# Side-chain swaps in a minibinder against a Pseudomonadota lysozyme

The starting design was a helical minibinder of 76 residues, set against a lysozyme from Pseudomonadota. All structures and binding effects described here came from computational prediction, not from laboratory measurement.

Target sequence: MSKLLDLIKHHEGVVKHAYQDSRSYWTIGCGRLVDEKLGGGLSDDEIDYLLANDVARCENEAVQYPFYAKMDEARKAVIISMLFNLGKPRFDQFQNMQAALLVGDYELAANEMVRGSNGGRSRWAEQVGKRADDLANMMRSGEWH

Starting binder: SEERKKLFEKAKKLYKEAVKEKSLEKQEEAMKIVEELKEMLKKAGVYGDEAFDVYDLKDELKHLKYQLEIEAAKNQ

Folding the sequences together gives this model.
Amino acid sequence: MSKLLDLIKHHEGVVKHAYQDSRSYWTIGCGRLVDEKLGGGLSDDEIDYLLANDVARCENEAVQYPFYAKMDEARKAVIISMLFNLGKPRFDQFQNMQAALLVGDYELAANEMVRGSNGGRSRWAEQVGKRADDLANMMRSGEWH
Amino acid sequence: SEERKKLFEKAKKLYKEAVKEKSLEKQEEAMKIVEELKEMLKKAGVYGDEAFDVYDLKDELKHLKYQLEIEAAKNQ
């Protein structure tokens, strides 16, 4: 098996980013067609594998926050979901939310997730709509929704 | 804050022009303004929606740079 994989990698190349093949169809990795125009893409198990890796990366970021370790699993999932969606630079703009998390005030944290600087909805809540409301409700309740 | 607001609007305008004209020069000019805005926000201790929007624009500019560089490589 590994000799066959090495042979194919040698002949096809290994490309870590999307590229267009000789016929201008989107491709990645070792010649994997991902262009929808030709029915390319990922299988369910490949999607699950990538998601697990991406969640693990977010978890490695999340554990660095002083509020994270003491939270219940549902509220930890809220933090992971925000990091997954926003990345660390944008997540760190929620300073009032993070301050509320430090003192365990999850009701205040939920409010600060969706409250903008001018009293309306936060930019994030405007961008993702119901997703932000669902996550804020999970933060409030500590229950999966 | 009026100064940051004017700079942000200028960067947004340059971004839109860079997309329309496929201009790496305007993309680079917009990115320089965004980096300046990040430093101004840091020094002022400003967080929330204003900073969020600046980081959003930075990500859009990174994506645009990649697209323009791919297109340039195809036309060499």

The binder sat on the target through its third helix and the loop leading into it. In that loop, Tyr47 rested against the target's Gln93 and Gln95, while Gly48 made a backbone-to-backbone hydrogen bond with Gln93. Along the helix, Asp49 hydrogen-bonded to the target's Ser117 and Arg123, Ala51 touched Gln93, and Tyr55 lay against Pro89 and Gln93.

The binder's Phe52 was surrounded by the target's Leu86, Arg90, Phe94, Arg123, Trp124 and Gln127. Nearby, Asp53 formed a salt bridge with Arg123, Asp56 and Asp59 both paired with Arg90, and Asp56 also hydrogen-bonded to Gln127. Farther along, the binder's Lys74 reached the target's Gln20.

## 1. Positions 47, 49 and 53

With the binder's tyrosine 47 changed to histidine, aspartate 49 to asparagine and aspartate 53 to alanine, its predicted hold loosened greatly. The candidate could not be placed reliably on the target. The swaps shrank the ring beside the target's Gln93 and Gln95 and removed both negative charges near Arg123. Losing that charge pairing may have mattered, but no single swap could be blamed.

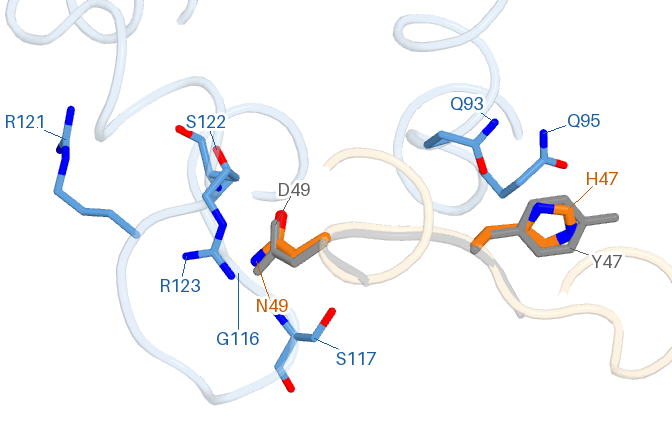
Binder swaps tyrosine 47 to histidine and aspartate 49 to asparagine, overlaid on the earlier pose near target Gln93, Gln95, Ser117 and Arg123, with old side chains gray, new ones orange and target residues blue. Only one of the repeated predictions is pictured each time, with dashes for its possible hydrogen bonds; only those that persist from model to model count as bonds in the text.

## 2. Position 52

In our computational screen, phenylalanine 52 to tryptophan was predicted to weaken binding. No trustworthy pose emerged. The pocket lined by the target's Leu86, Phe94 and Trp124 had accommodated a single ring, and the larger indole may have fitted it less well.

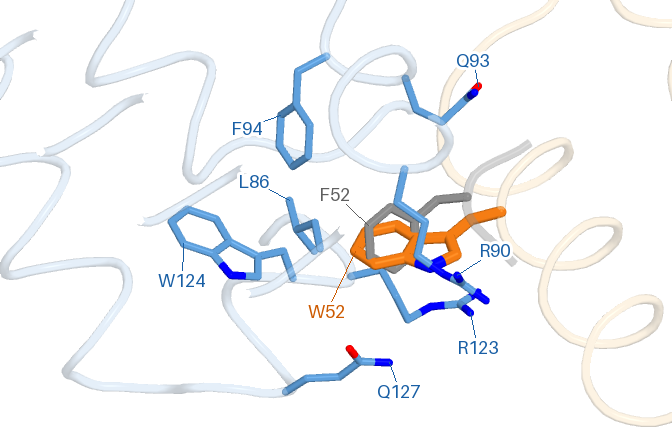
Phenylalanine 52 to tryptophan, among target Leu86, Phe94 and Trp124.

## 3. Position 52

The predicted affinity of the phenylalanine 52 to tyrosine variant came out ahead of the starting design. Tyrosine kept the ring's packing and added a hydrogen bond to the target's Gln127. Its hydroxyl probably suited a pocket that combined hydrophobic walls with a polar partner. This candidate became the best design so far.

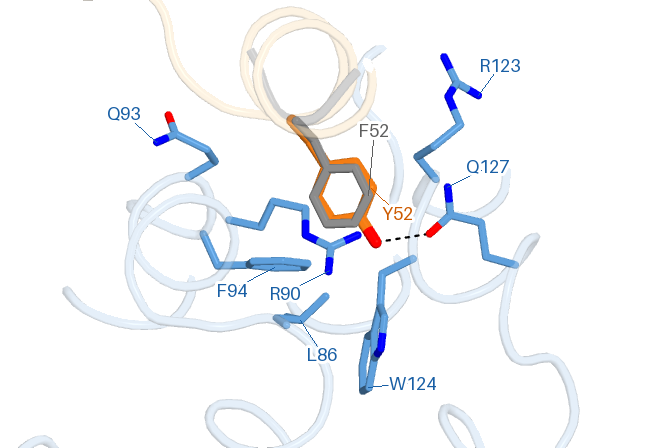
Phenylalanine 52 to tyrosine, with target Leu86, Phe94, Trp124 and Gln127.

## 4. Position 56

Once aspartate 56 was changed to glutamate, the binder's modelled hold tightened. The salt bridge to the target's Arg90 and the hydrogen bond to Gln127 both remained, and the longer side chain also packed against Arg90. An extra methylene may have let the carboxylate reach its partners more comfortably. The swap was carried forward.

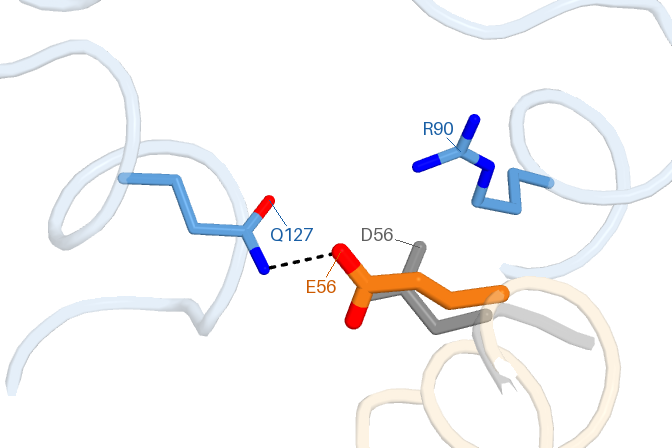
Aspartate 56 to glutamate, beside target Arg90 and Gln127.

## 5. Positions 24, 38 and 59

Together, leucine 24 to phenylalanine, lysine 38 to isoleucine and aspartate 59 to glutamate were predicted to strengthen binding. Positions 24 and 38, in the binder's second helix, had no lasting contact with the target before or after. Glu59 kept the salt bridge to the target's Arg90. Better reach or a steadier binder fold could have contributed, but the contacts did not settle which swap helped. All three entered the best design so far.

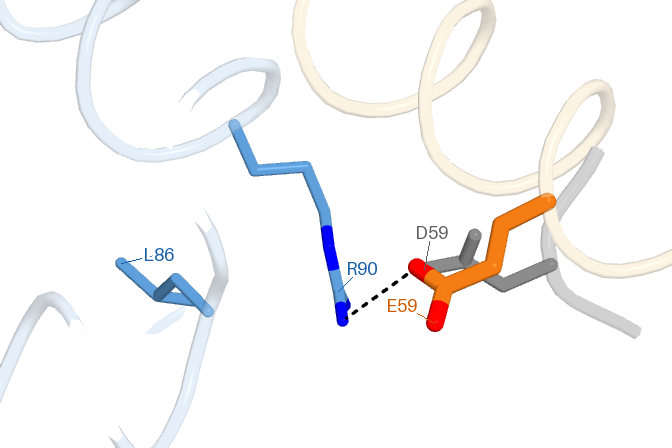
Aspartate 59 to glutamate, near target Leu86 and Arg90.

## 6. Positions 2, 12 and 60

For the candidate combining glutamate 2 to leucine, lysine 12 to glutamate and glutamate 60 to lysine, computed affinity came out about even with the best design so far. The first two positions lay in the binder's first helix and the other in its third. None engaged the target consistently in either form, which probably explained why the changes in charge mattered so little. The swaps were not kept.

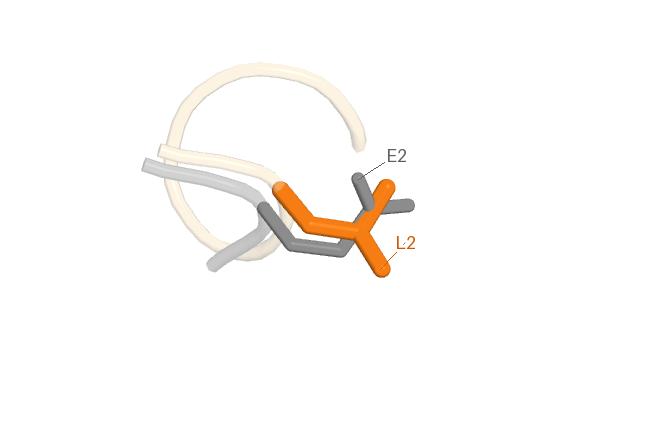
Glutamate 2 to leucine, with no target residue close enough to draw.

## 7. Position 59

With glutamate 59 changed to tryptophan, the predicted hold loosened sharply. The model found no dependable placement for the binder. A bulky, neutral ring could not replace the salt bridge to the target's Arg90, and either the lost charge or the added volume might have been responsible.

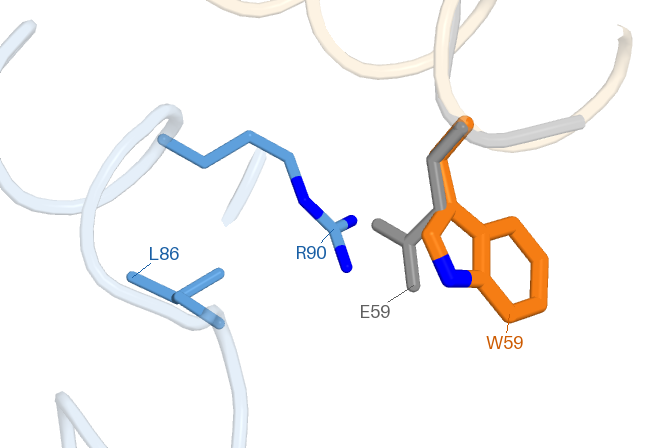
Glutamate 59 to tryptophan, overlaid on the earlier pose near target Leu86 and Arg90.

## 8. Position 48

In the screen, glycine 48 to glutamine was predicted to weaken binding. This loop residue kept its backbone hydrogen bond with the target's Gln93, but neighboring Asp49 lost the one from its own backbone to the target's Ser117. Glycine adopts conformations that other residues resist, so adding a side chain may have distorted the turn into the helix.

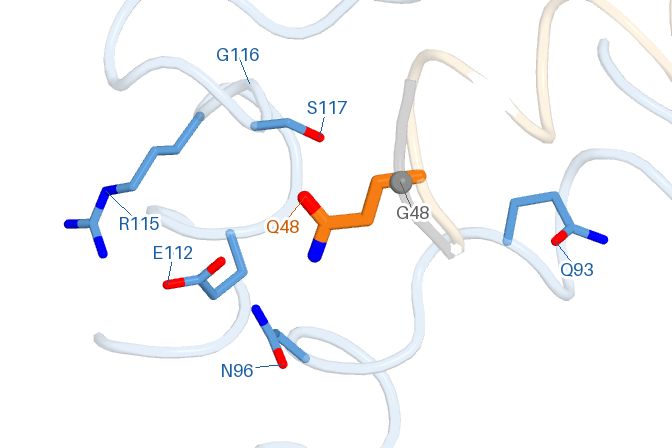
Glycine 48 to glutamine, near target Gln93, Gly116 and Ser117.

## 9. Position 52

The expected affinity of the tyrosine 52 to methionine variant fell far behind the best design so far. Its pose was uncertain. Tyr52 had occupied the pocket, by then also touching the target's Gln93, and had hydrogen-bonded to Gln127. Methionine offered neither a flat ring nor a hydroxyl, suggesting that hydrophobicity alone was insufficient.

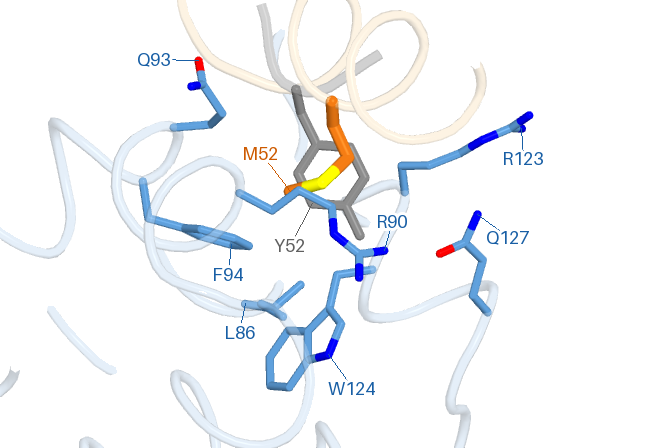
Tyrosine 52 to methionine, among target Leu86, Phe94, Trp124 and Gln127.

## 10. Position 52

When the swap was tyrosine 52 to aspartate, the modelled hold became much looser. No convincing complex formed in the prediction. Although the target's Arg90 and Arg123 bordered the pocket, a short carboxylate would probably have left it underfilled and put a charge against Leu86 and Phe94.

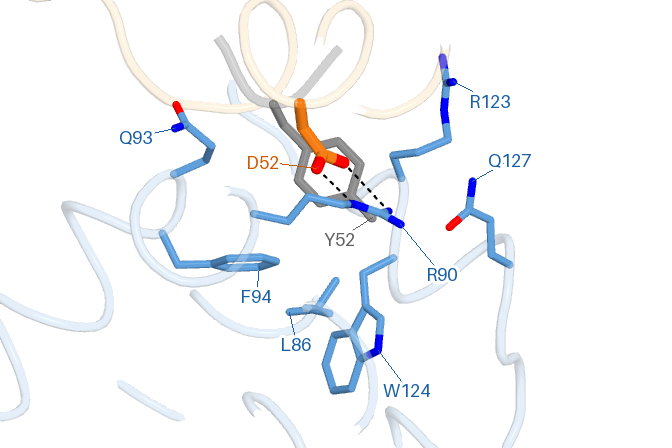
Tyrosine 52 to aspartate, with target Leu86, Arg90, Phe94 and Arg123.

## 11. Position 56

Returning glutamate 56 to aspartate was predicted to weaken binding. Both residues made the salt bridge to the target's Arg90 and the hydrogen bond to Gln127, so the contacts alone did not explain the difference. The result nevertheless agreed with the forward swap, supporting the idea that the longer acid met these partners with better geometry.

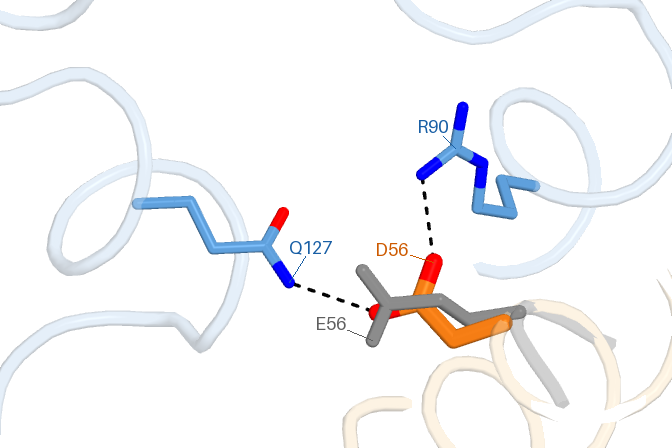
Glutamate 56 to aspartate, beside target Arg90 and Gln127.

## 12. Position 52

The computed affinity of the tyrosine 52 to tryptophan variant came out far behind the best design so far. In this background tryptophan did settle into the pocket, but without the hydrogen bond to the target's Gln127 or the contact with Gln93.

The binder's Asp49 also rearranged. It lost its packing and backbone hydrogen bond with Ser117 and its bond to the Arg123 backbone, while gaining a different hydrogen bond to Ser117 and a salt bridge with Arg123. The larger ring may have shifted the start of the helix, and the new contacts apparently did not compensate.

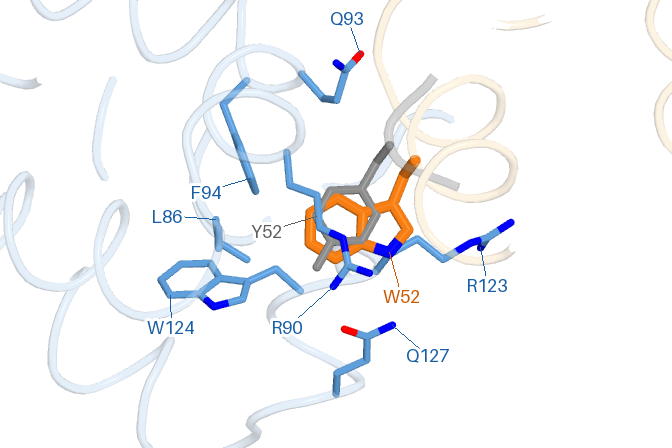
Tyrosine 52 to tryptophan, among target Gln93, Phe94, Arg123, Trp124 and Gln127.

## 13. Position 48

With glycine 48 changed to asparagine, the predicted hold loosened greatly. The pose was too doubtful to show whether the backbone bond to the target's Gln93 survived. Asparagine can often stand in for glycine in turns, so its cost here, taken with that of glutamine, hinted that there was little room for a side chain.

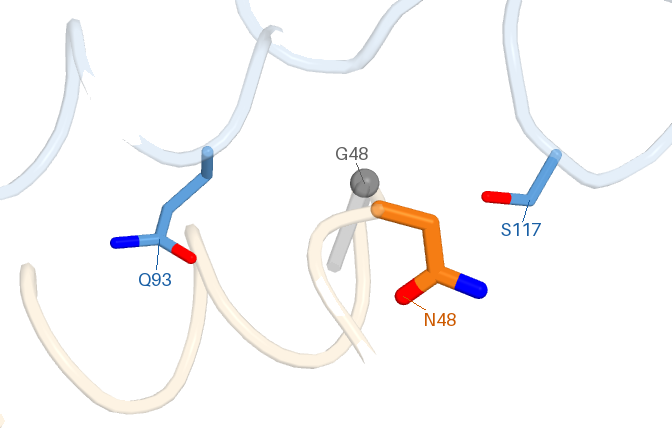
Glycine 48 to asparagine, overlaid on the earlier pose near target Gln93 and Ser117.

## 14. Position 52

In our computational screen, tyrosine 52 to arginine was predicted to weaken binding severely. The binder had no well-defined position on the target. The swap removed the ring and introduced a positive charge where the target's Arg90 and Arg123 lay close, so poor packing and repulsion were both plausible.

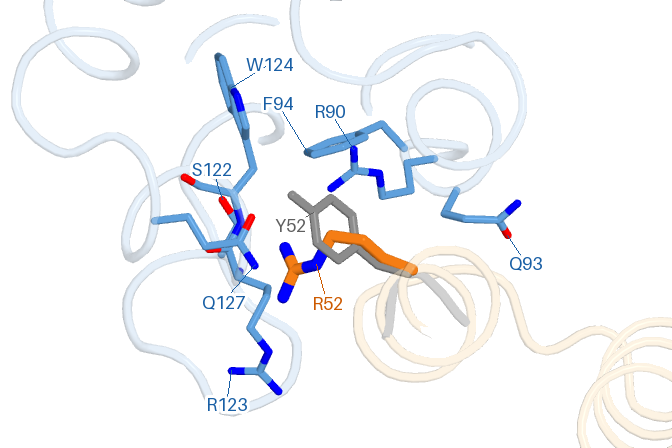
Tyrosine 52 to arginine, overlaid on the earlier pose near target Arg90, Phe94, Arg123 and Trp124.

## 15. Position 49

The predicted affinity of the aspartate 49 to histidine variant trailed the best design so far by a wide margin. The model could not position it with confidence. At the start of the binder's third helix, Asp49 had nestled against the target's Ser117 and Arg123 and hydrogen-bonded to their backbones. A larger, mostly neutral imidazole was probably a poor substitute for that compact hydrogen-bond acceptor.

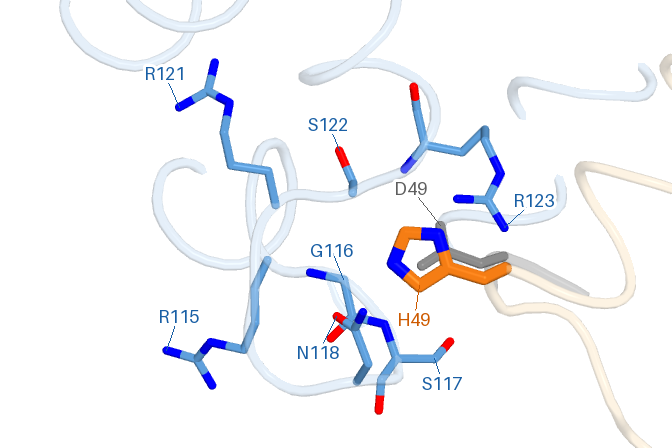
Aspartate 49 to histidine, overlaid on the earlier pose near target Ser117, Ser122 and Arg123.

## 16. Position 51

Once alanine 51 was changed to leucine, the expected hold slackened drastically. No reliable arrangement of the two proteins appeared. Alanine's methyl group already touched the target's Gln93, so the branched side chain may have crowded it and held the helix away from the surface.

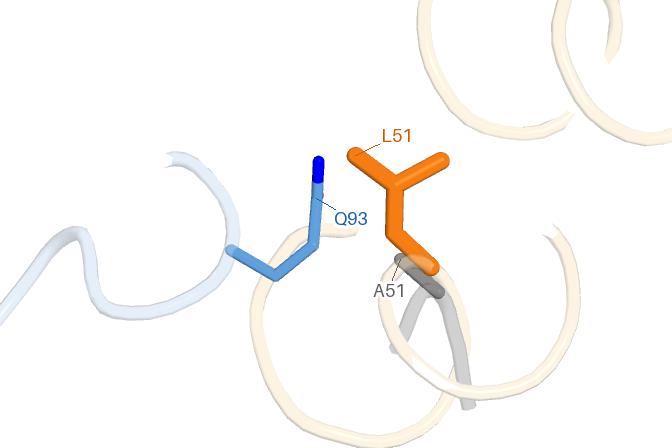
Alanine 51 to leucine, overlaid on the earlier pose beside target Gln93.

## 17. Position 55

Tyrosine 55 to glutamine was predicted to leave binding roughly unchanged. Glutamine still lay against the target's Pro89 and Gln93, and the binder's Tyr52 gained a hydrogen bond to Arg90 without any clear overall benefit. This contact seemed not to require an aromatic ring. The best design so far retained Tyr55.

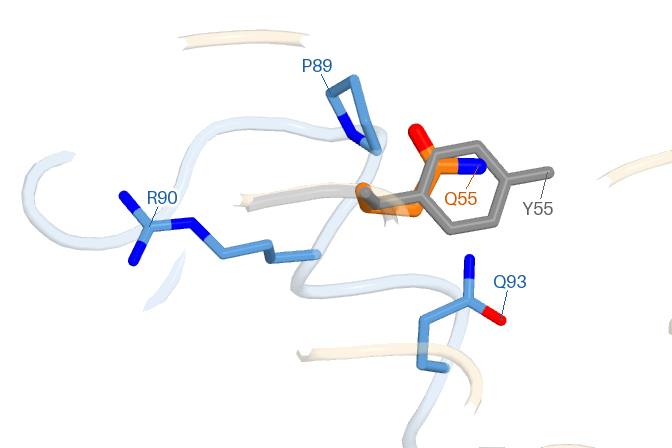
Tyrosine 55 to glutamine, with target Pro89, Arg90 and Gln93.

## The resulting design and what the target favored

The best design overall was candidate 5. It carried leucine 24 to phenylalanine, lysine 38 to isoleucine, phenylalanine 52 to tyrosine, aspartate 56 to glutamate and aspartate 59 to glutamate. It was predicted to bind far better than the starting design, and its interface was modelled with confidence.

Final binder: SEERKKLFEKAKKLYKEAVKEKSFEKQEEAMKIVEELIEMLKKAGVYGDEAYDVYELKEELKHLKYQLEIEAAKNQ

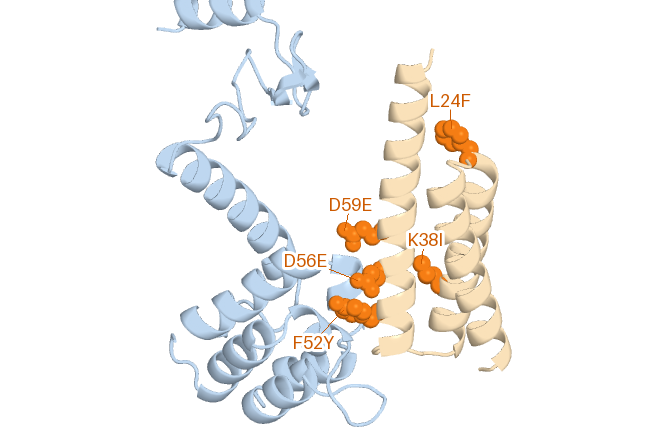
The whole final complex, with the target pale blue, the binder pale orange and side chains that differ from the start shown as orange spheres.

The predictions favored tyrosine at binder position 52, where one ring could pack among the target's Leu86, Phe94 and Trp124 and a hydroxyl could reach Gln127. Around it they favored acids facing the target's arginines. Glutamate was preferred to aspartate at 56, against Arg90, and Asp49 suited the backbones of Ser117 and Arg123. Glu59 and Asp53 supplied further salt bridges, though the gain from Glu59 and the need for Asp53 were never isolated.

Near the target's Gln93, the predictions favored staying small, with glycine at binder position 48 and alanine at 51, while position 55 accepted tyrosine or glutamine. They argued against adding bulk at 48 or 51, trading the acids at 49 or 59 for rings, and putting an oversized, nonaromatic or charged side chain at 52.